Client: The target is a DNA-binding protein from Sphingomonadales. The site mixes nonpolar side chains with charged ones and exposed loop backbone, so how does a nanobody cover the greasy parts without leaving polar groups buried and unpaired?

The target sequence is: MASTAHVAKSSRRTSPRAPFSASDTLRHKALERLTLAIAKAVESASDDTLADIVGSEDLRHALVIAPRDIAPEAPADLEAIRSARERTAQFREEMAERAGGMFDRAHVAEMLGVSSAAIDKQRQRRQILGVPYGTELRYPAAQFVKGEVLHGLKAVLEAFDDMNPWEQLMMLTTPVDGFGSSPETIFQTLARRPEQKILKQLAGLAASWTA

The starting nanobody is: QVQLVESGGGLVQAGGSLRLSCAVSGRTLDYATLGWFRQAPGKEREFVATIHMLAGATLYADSVKGRFTISRDTAKNMVFLQMNSLKIEDTALYYCAVLKAIISKSDLRPSRVNYWGQGTQVTVSS

Modelled complex:
């Protein structure tokens, strides 16, 4: 049980700070979570494990040792957890490649000539797709052509209903037969500004994937 | 294989302008992000500007924002960098680049480049 003690006044440094970015915020949050996990692991570690960590010549070796003692079943599951996180990271990188990259909200707002709040409303109205990435949303680039949202995208996004946003992106970037001379993605079909008949067919296809 | 050929570099007086061109050949995806990096003598290669070929969205390094404009011609598969109000500090070898898919602005670094051009020299004199 941590004691309730009076907080000593912390000293402040008056050094100028470099402008921070969204990437710097992610690094700080990741470091914070890792620091807590390491502290917990060290607090619960056996004396033998602590001695191995202190005696380690290599920080990478120490990082391998520390997680083993987080919980009795955690060392046995560590490889499975690491493998699952690698698969998730690989999936997201592939989806980003298929989508031609991602834009943050501010970048989309600048590109479309609207406010960031307008972007939130467009996403809520299913006019554009945002995928969760850490604590923020990212907007797949393939939705945009020459600074505008693809015509007909709303009809497809509505047809996905409550499908997970990353799964929606996977379906939008998976080539399908029947719309071009060779298999193509829904994004590619929409980029040709198809007639209403084709839009209804695309929406029907998207709806069929939710069942 | 993607090939990048830069042109338009040269010697220019401070306050002057130059326009760099990059012709892209081979397998270039419409949704690629292309850009410009530069390397001054004794310094590391640094990001200058990018453009998403399909969407048209652009990003600029703070040091060039308002002075440089990146643009593209998708029909000709070309990227341009219009450099105005040039400063002596802009002297560098300028490289055209094709980047991996960008998820965040921290991805605008040399390790995220798939293909480099050979570079074109820009020298700004006082």
């Amino acid at each position: 049980m941590a004691s309730t003690a009076h907080v000593a006044k912390s000293s402040r440094r008056t050094s100028p700070r470099a402008p921070f970015s969204a990437s710097d915020t992610l690094r700080h949050k990741a470091l914070e979570r890792l620091t807590l996990a390491i502290a917990k692991a060290v607090e619960s570690a056996s004396d033998d494990t602590l001695a191995d960590i202190v005696g380690s010549e290599d920080l990478r070796h120490a990082l391998v040792i520390a997680p083993r003692d987080i919980a009795p079943e955690a060392p046995a599951d560590l490889e499975a957890i690491r493998s699952a996180r690698e698969r998730t990271a690989q999936f997201r990188e592939e989806m980003a490649e298929r989508a031609g990259g991602m834009f943050d909200r501010a970048h989309v707002a600048e590109m479309l000539g609207v406010s960031s709040a307008a972007i939130d409303k467009q996403r809520q109205r299913r006019q554009i797709l945002g995928v969760p990435y850490g604590t923020e949303l990212r907007y797949p680039a393939a939705q945009f052509v020459k600074g505008e949202v693809l015509h007909g995208l709303k009809a497809v996004l509505e047809a996905f209903d409550d499908m997970n946003p990353w799964e929606q992106l996977m379906m939008l970037t998976t080539p399908v037969d029947g719309f071009g001379s060779s298999p193509e993605t829904i994004f590619q079909t929409l980029a040709r500004r198809p007639e209403q008949k084709i839009l209804k067919q695309l929406a029907g296809l998207a709806a069929s994937w939710t069942a | 294989q993607v090939q990048l050929v830069e042109s338009g570099g040269g010697l220019v007086q401070a306050g002057g302008s130059l326009r760099l061109s990059c012709a892209v050949s081979g397998r270039t995806l419409d949704y690629a992000t292309l850009g410009w990096f530069r390397q001054a003598p004794g310094k590391e290669r640094e990001f200058v500007a990018t453009i998403h070929m399909l969407a048209g969205a652009t990003l600029y390094a703070d040091s060039v924002k308002g002075r440089f404009t990146i643009s593209r011609d998708t029909a000709k598969n070309m990227v341009f960098l219009q450099m105005n109000s040039l400063k002596i500090e802009d002297t560098a070898l300028y490289y055209c680049a094709v980047l991996k898919a960008i998820i965040s602005k921290s991805d605008l670094r040399p390790s995220r480049v798939n293909y480099w051009g050979q570079g074109t020299q820009v020298t700004v004199s006082s």

Consultant: All structures and binding effects here come from computed models, not measurements. Initially, the binder's CDR2 loop lies against target F103, H107 and F144 through G147, while CDR3 meets target A96, M102, Y133 and R138. Numbering is sequential along each chain, not an antibody scheme. Mutations are always in the binder, and each design is compared with the best so far, the reference.

Client: What does L54->V + L59->F do?

Consultant: It is predicted to weaken binding. Both CDR2 positions keep their partners, target V145 and K146 for position 54 and target H107 for 59, but binder I103 stops packing against target R138. Neither mutation can be blamed alone.

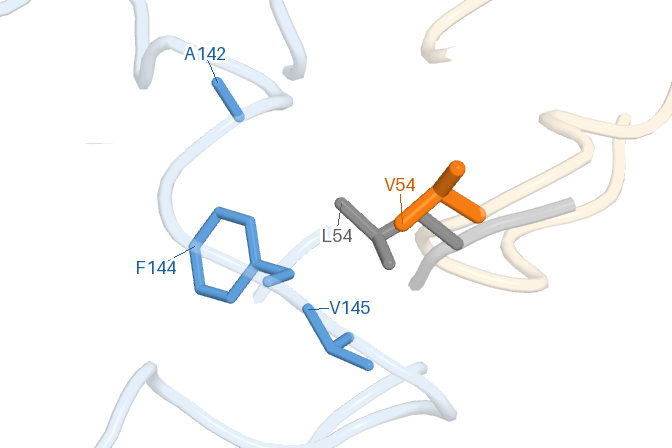
L54->V near target A142, F144 and V145, with the old side chain gray, the new one orange and target residues blue. In every panel, a dashed line is a polar contact in that particular model; a bond that most other predictions lack is treated as absent in the text.

Client: And L59->P + A101->R?

Consultant: A large predicted loss, with no reliable bound arrangement. In the reference, binder L59 rests on target H107, and A101 in CDR3 fits against target A96 and E97. Proline may distort the backbone, or arginine may crowd that fit.

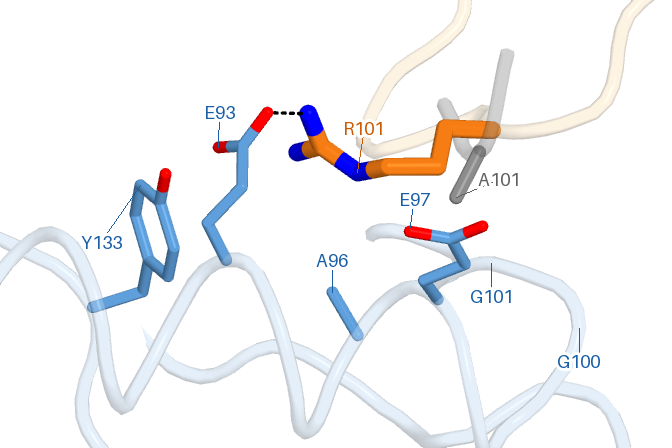
A101->R beside target E93, A96 and E97.

Client: What about A57->P?

Consultant: The predicted effect is strongly negative. Binder A57 nestles against target F103, H107 and M111, whereas the mutant cannot be placed with confidence. Proline's ring restricts the backbone and removes its amide hydrogen, which may reshape CDR2.

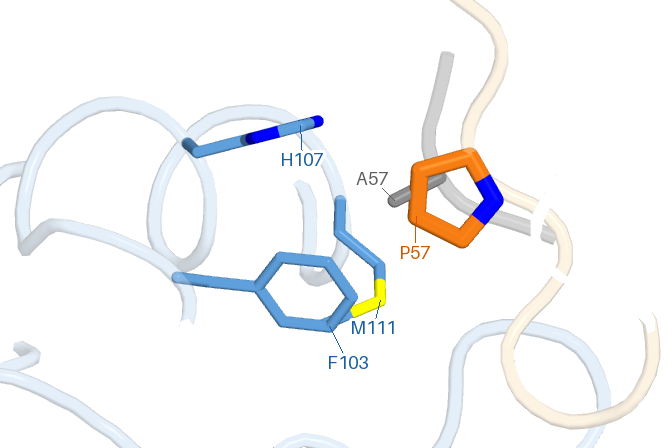
A57->P beside target F103, H107 and M111.

Client: How does T33->L + I103->L fare?

Consultant: It is predicted to weaken binding greatly, leaving no dependable pose. Binder T33 in CDR1 only grazes target G100, but I103 in CDR3 lies against target A96, M102, Y133 and R138. Leucine is similarly greasy, so branching may matter, though position 33 could also be responsible.

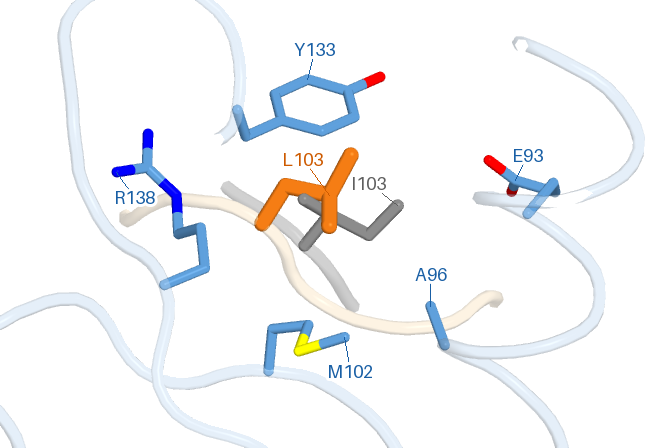
I103->L among target A96, M102, Y133 and R138.

Client: And L54->F + S106->T?

Consultant: The predicted loss is large, and the binder's placement becomes uncertain. Binder L54 leans on target V145, while S106 in CDR3 has no consistent partner. A rigid ring may fit poorly at 54, but the pair does not isolate that.

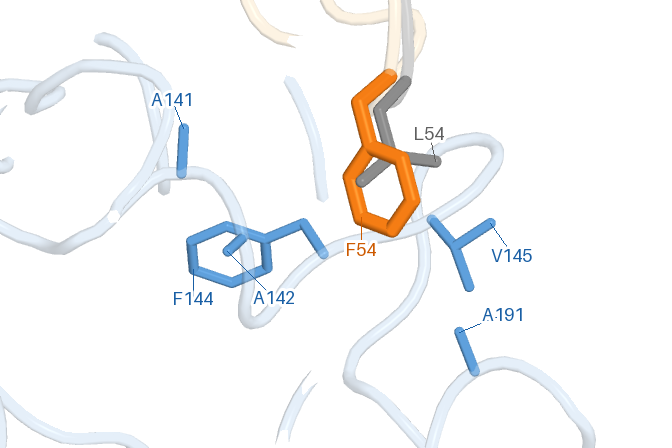
L54->F near target A142, F144 and V145.

Client: What happens with T33->I + I103->M?

Consultant: Predicted binding falls sharply, and no clear complex emerges. Flexible methionine may fill the space by target M102 and Y133 less well than isoleucine, or a larger residue at binder position 33 may be unwelcome near target G100.

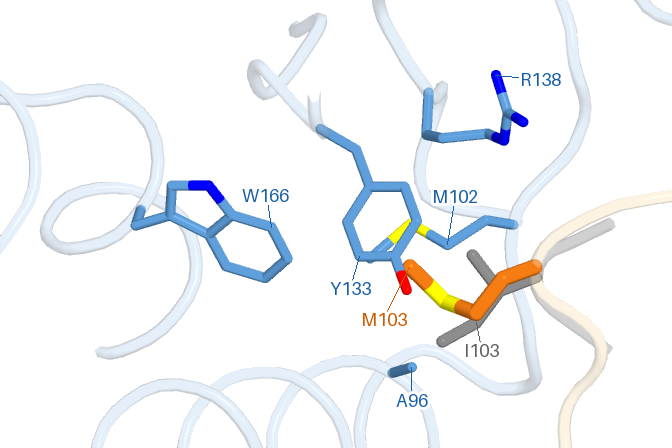
I103->M among target A96, M102, Y133 and R138.

Client: What about I102->H?

Consultant: The predicted effect is negative. Binder I102 makes a backbone-to-backbone hydrogen bond with target M102. Histidine loses it and merely brushes target G101 and M102, suggesting that this side chain helps position the CDR3 backbone.

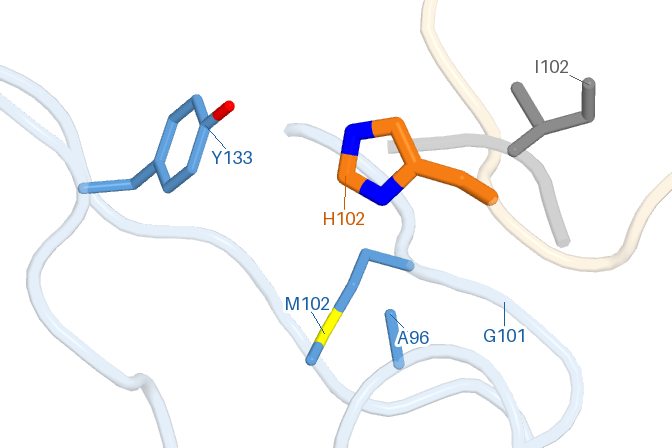
I102->H near target G101, M102 and Y133.

Client: And A57->F + I102->F?

Consultant: A predicted loss, with a shifted pose. Binder F57 meets target H107 and E110, leaving target F103 and M111, while F102 packs against target A96, M102 and Y133. The backbone bonding to target M102 passes to binder A101 and I103. Binder T58 and A101 lose their hydrogen bonds to target H107 and E97, and I103 leaves target A96. The rings seem to gain packing at the expense of the original fit.

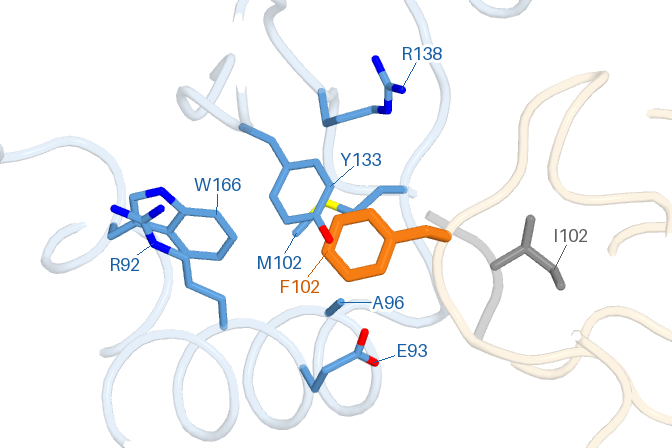
I102->F near target A96, M102 and Y133.

Client: What does L59->D do?

Consultant: It is predicted to weaken binding severely, with no trustworthy pose. Leucine offers target H107 a nonpolar surface. Aspartate is shorter and costly to strip of water, so it probably cannot replace that packing.

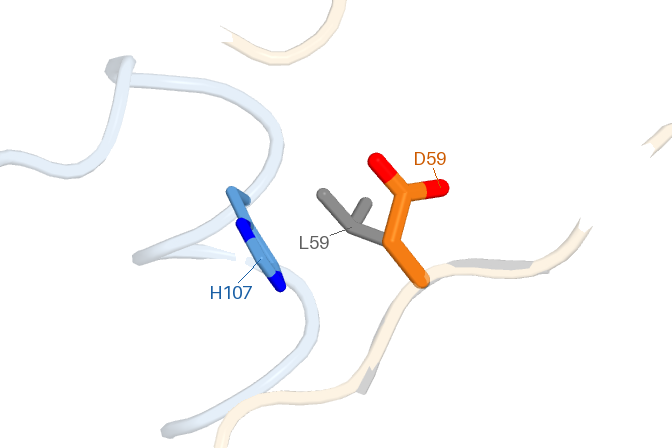
L59->D beside target H107, laid onto the earlier design's pose.

Client: How about H52->L + A57->F?

Consultant: A large predicted loss, and the binder has no convincing placement. H52 in CDR2 hydrogen-bonds to the backbone of target G100 and touches target F103 and A141. Leucine's side chain cannot make that bond, and bulk at 57 may add to the damage.

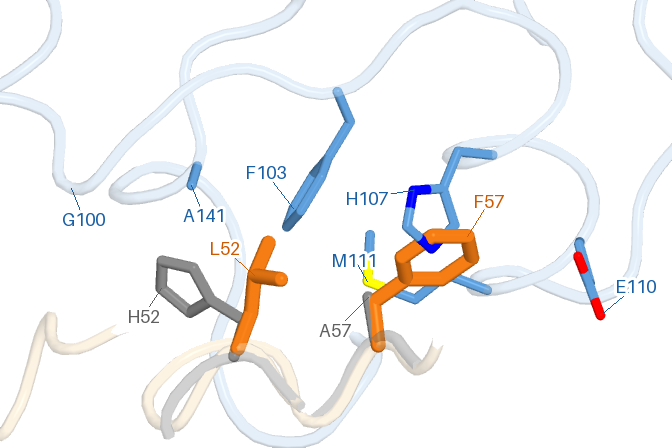
H52->L + A57->F near target G100, F103 and H107, laid onto the earlier design's pose.

Client: And L59->K + I102->V?

Consultant: The pair is predicted to weaken binding. Binder V102 preserves the backbone bond to target M102, but K59 loses steady contact with target H107. That lost packing is a plausible cause, although valine may contribute.

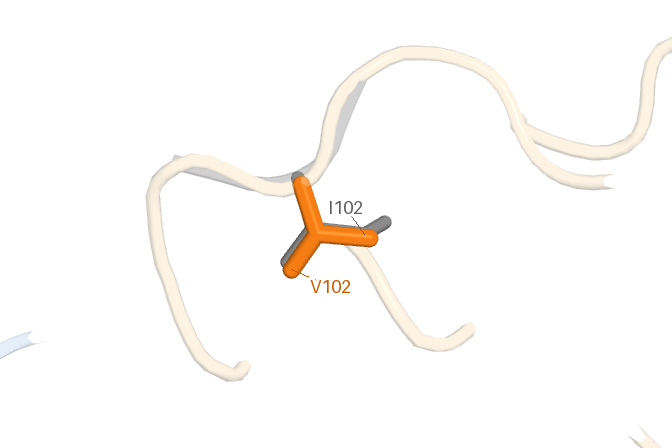
I102->V, with no target residue close enough to be drawn.

Client: What comes of A55->D + K105->N?

Consultant: The predicted effect is strongly negative, with no settled pose. Binder A55 sits against target F103 and F144, its backbone bonded to that of target G147, while K105 in CDR3 only skims target D104. Burying a larger, charged group against those rings is probably costly.

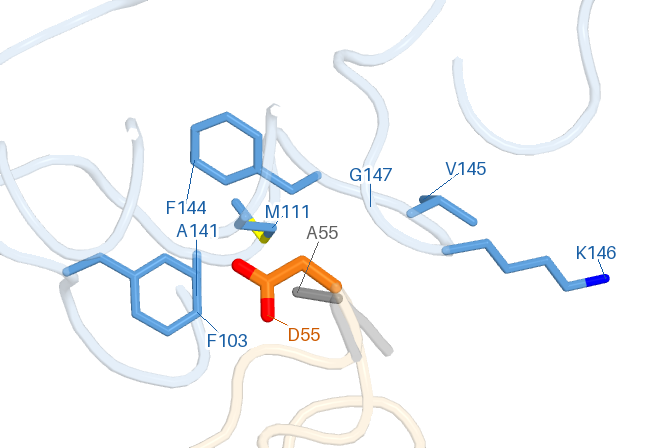
A55->D near target F103, F144 and G147, laid onto the earlier design's pose.

Client: And A55->S by itself?

Consultant: That is also a large predicted loss, without a reliable complex. Serine adds just a hydroxyl, so the space by target F103 and F144 appears intolerant of extra size, polarity or both.

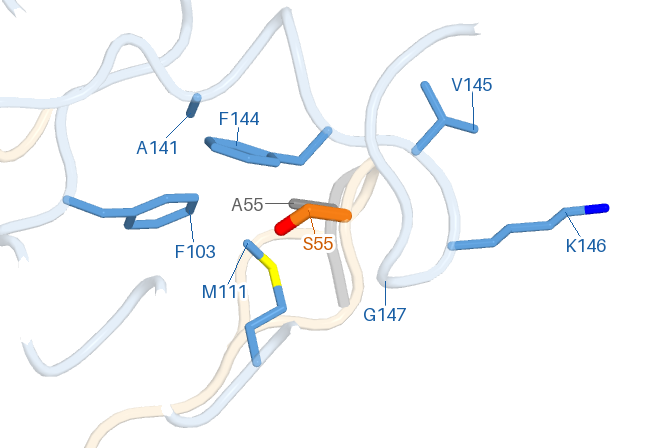
A55->S near target F103, F144 and G147.

Client: What does L54->R do?

Consultant: It is predicted to strengthen binding, and this design becomes the reference. Arginine keeps leucine's packing against target V145 and its backbone bond with target K146, so the contacts do not explain the gain. Its flexible, unbranched stem may supply the packing while its charged tip stays hydrated.

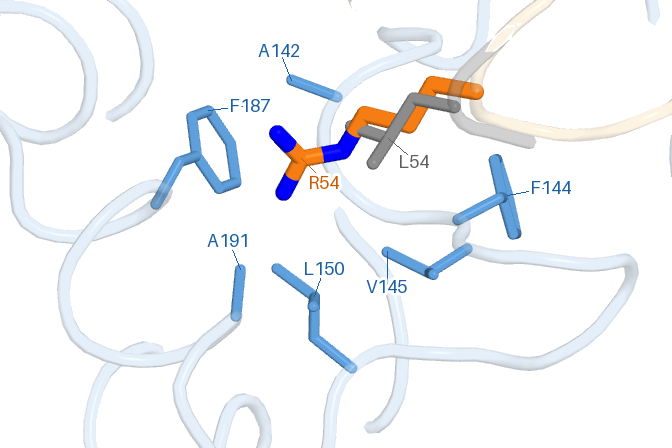
L54->R near target A142, F144 and V145.

Client: With R54 carried forward, what about I103->F + R109->K?

Consultant: Predicted binding drops steeply. Binder I103 packs against target A96 and Y133 and bonds through its backbone to target R138, whereas F103 only grazes target M102 and R138. CDR3 position 109 has no steady partner before or after, so an ill-fitting ring is the likelier cause, though unproven.

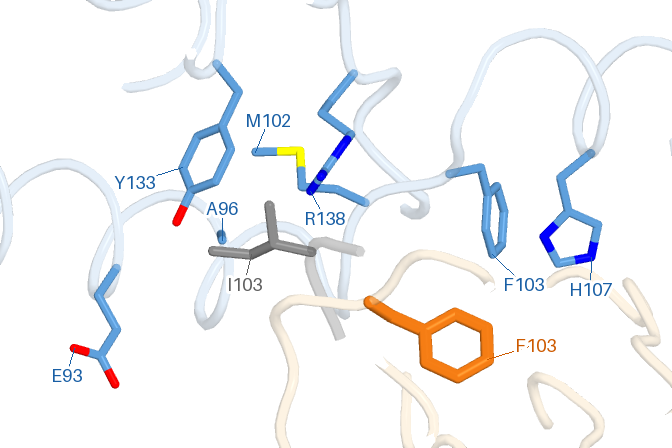
I103->F among target A96, M102, Y133 and R138.

Client: And A55->M?

Consultant: A large predicted loss, with the pose unresolved. Methionine is nonpolar, yet fares poorly just as serine and aspartate do. All exceed alanine in size, which suggests too little room against target F103 and F144.

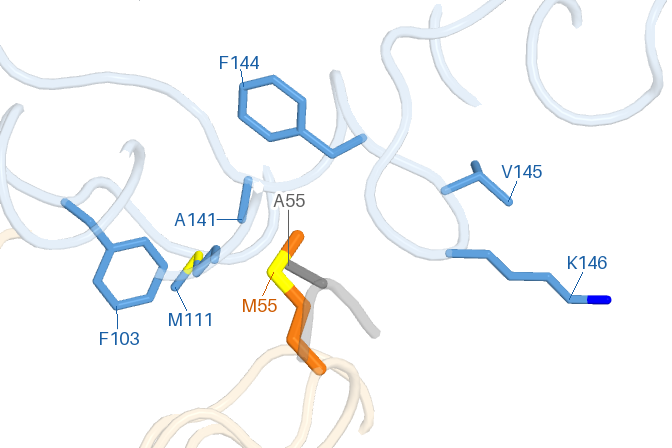
A55->M near target F103, M111 and F144.

Client: How does G56->E + S104->N fare?

Consultant: The predicted effect is positive, and both mutations join the reference. In CDR2, G56 has no steady partner, while E56 lies against target K146, whose positive charge may suit it. In CDR3, S104 hardly reaches target R138, while the longer N104 hydrogen-bonds to target Y133 and R138. Either or both could supply the gain.

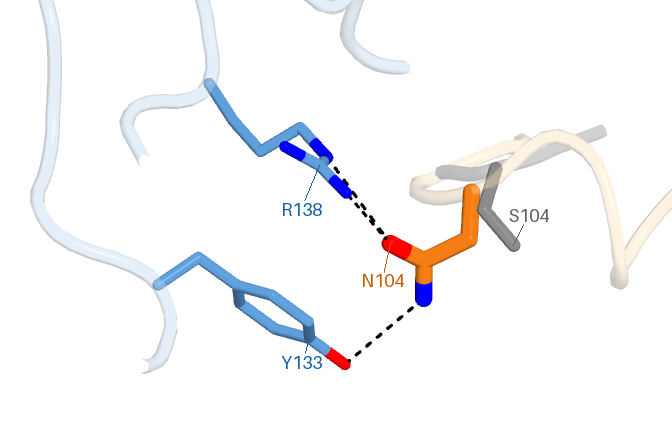
S104->N beside target Y133 and R138.

Client: What about Y31->L + N114->D?

Consultant: A predicted gain, so both are kept. In CDR1, Y31 only brushes target G100 and Q188, whereas L31 packs against target A142. Binder R54 also gains a hydrogen bond to that alanine's backbone. The smaller leucine may let this corner settle, but CDR3 position 114, despite lacking a steady contact in either form, cannot be ruled out.

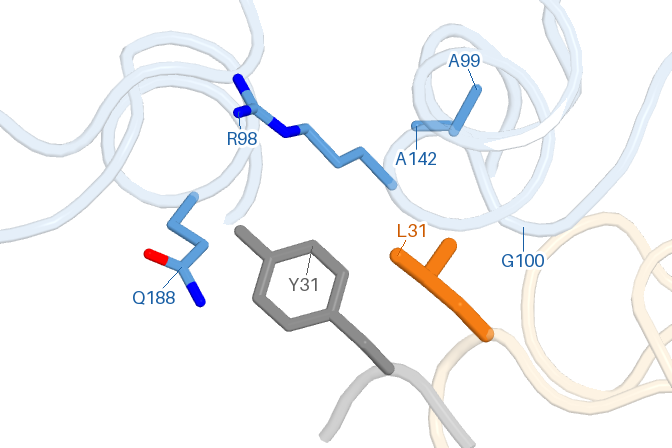
Y31->L near target G100, A142 and Q188.

Client: Which design is best overall?

Consultant: The one carrying Y31->L + L54->R + G56->E + S104->N + N114->D, with a confidently modelled interface and a large predicted gain over the start.

Its sequence is: QVQLVESGGGLVQAGGSLRLSCAVSGRTLDLATLGWFRQAPGKEREFVATIHMRAEATLYADSVKGRFTISRDTAKNMVFLQMNSLKIEDTALYYCAVLKAIINKSDLRPSRVDYWGQGTQVTVSS

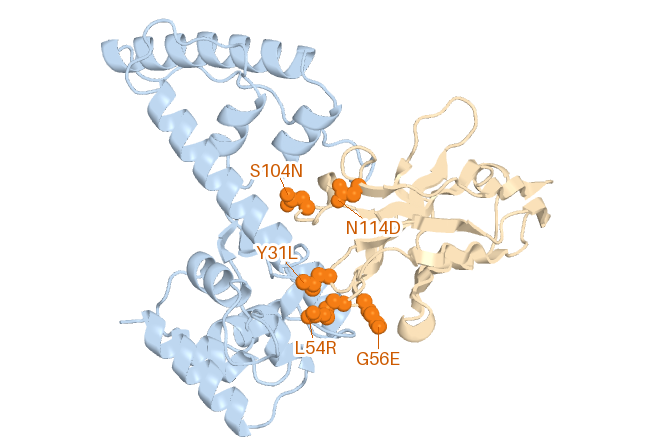
The whole final complex, target pale blue and binder pale orange, with side chains that differ from the start as orange spheres.

Client: So what does this target want from a binder?

Consultant: The predictions favor a closely fitted CDR2. That means H52 bonding to target G100, small alanines at 55 and 57 against target F103, and nonpolar L59 on target H107. Long, flexible R54 suits the edge by target V145. In CDR3 they favor isoleucines at 102 and 103, the first holding a backbone bond to target M102 and the second packing against target A96 and Y133.

Around that core, binder L31, E56 and N104 are favored, though each arrives in a pair. In the final model, N104 bonds to target G55 and R138, binder S106 and S111 bond to target A51 and D48 respectively, and binder R109 forms salt bridges with target D48 and D52. No design isolates the value of those contacts.

The predictions disfavor enlarging A55, proline at 57, charge at 59 and histidine at 102. On weaker evidence from paired mutations, they also disfavor replacing H52 or I103, and phenylalanine at 54, 57, 59 or 102.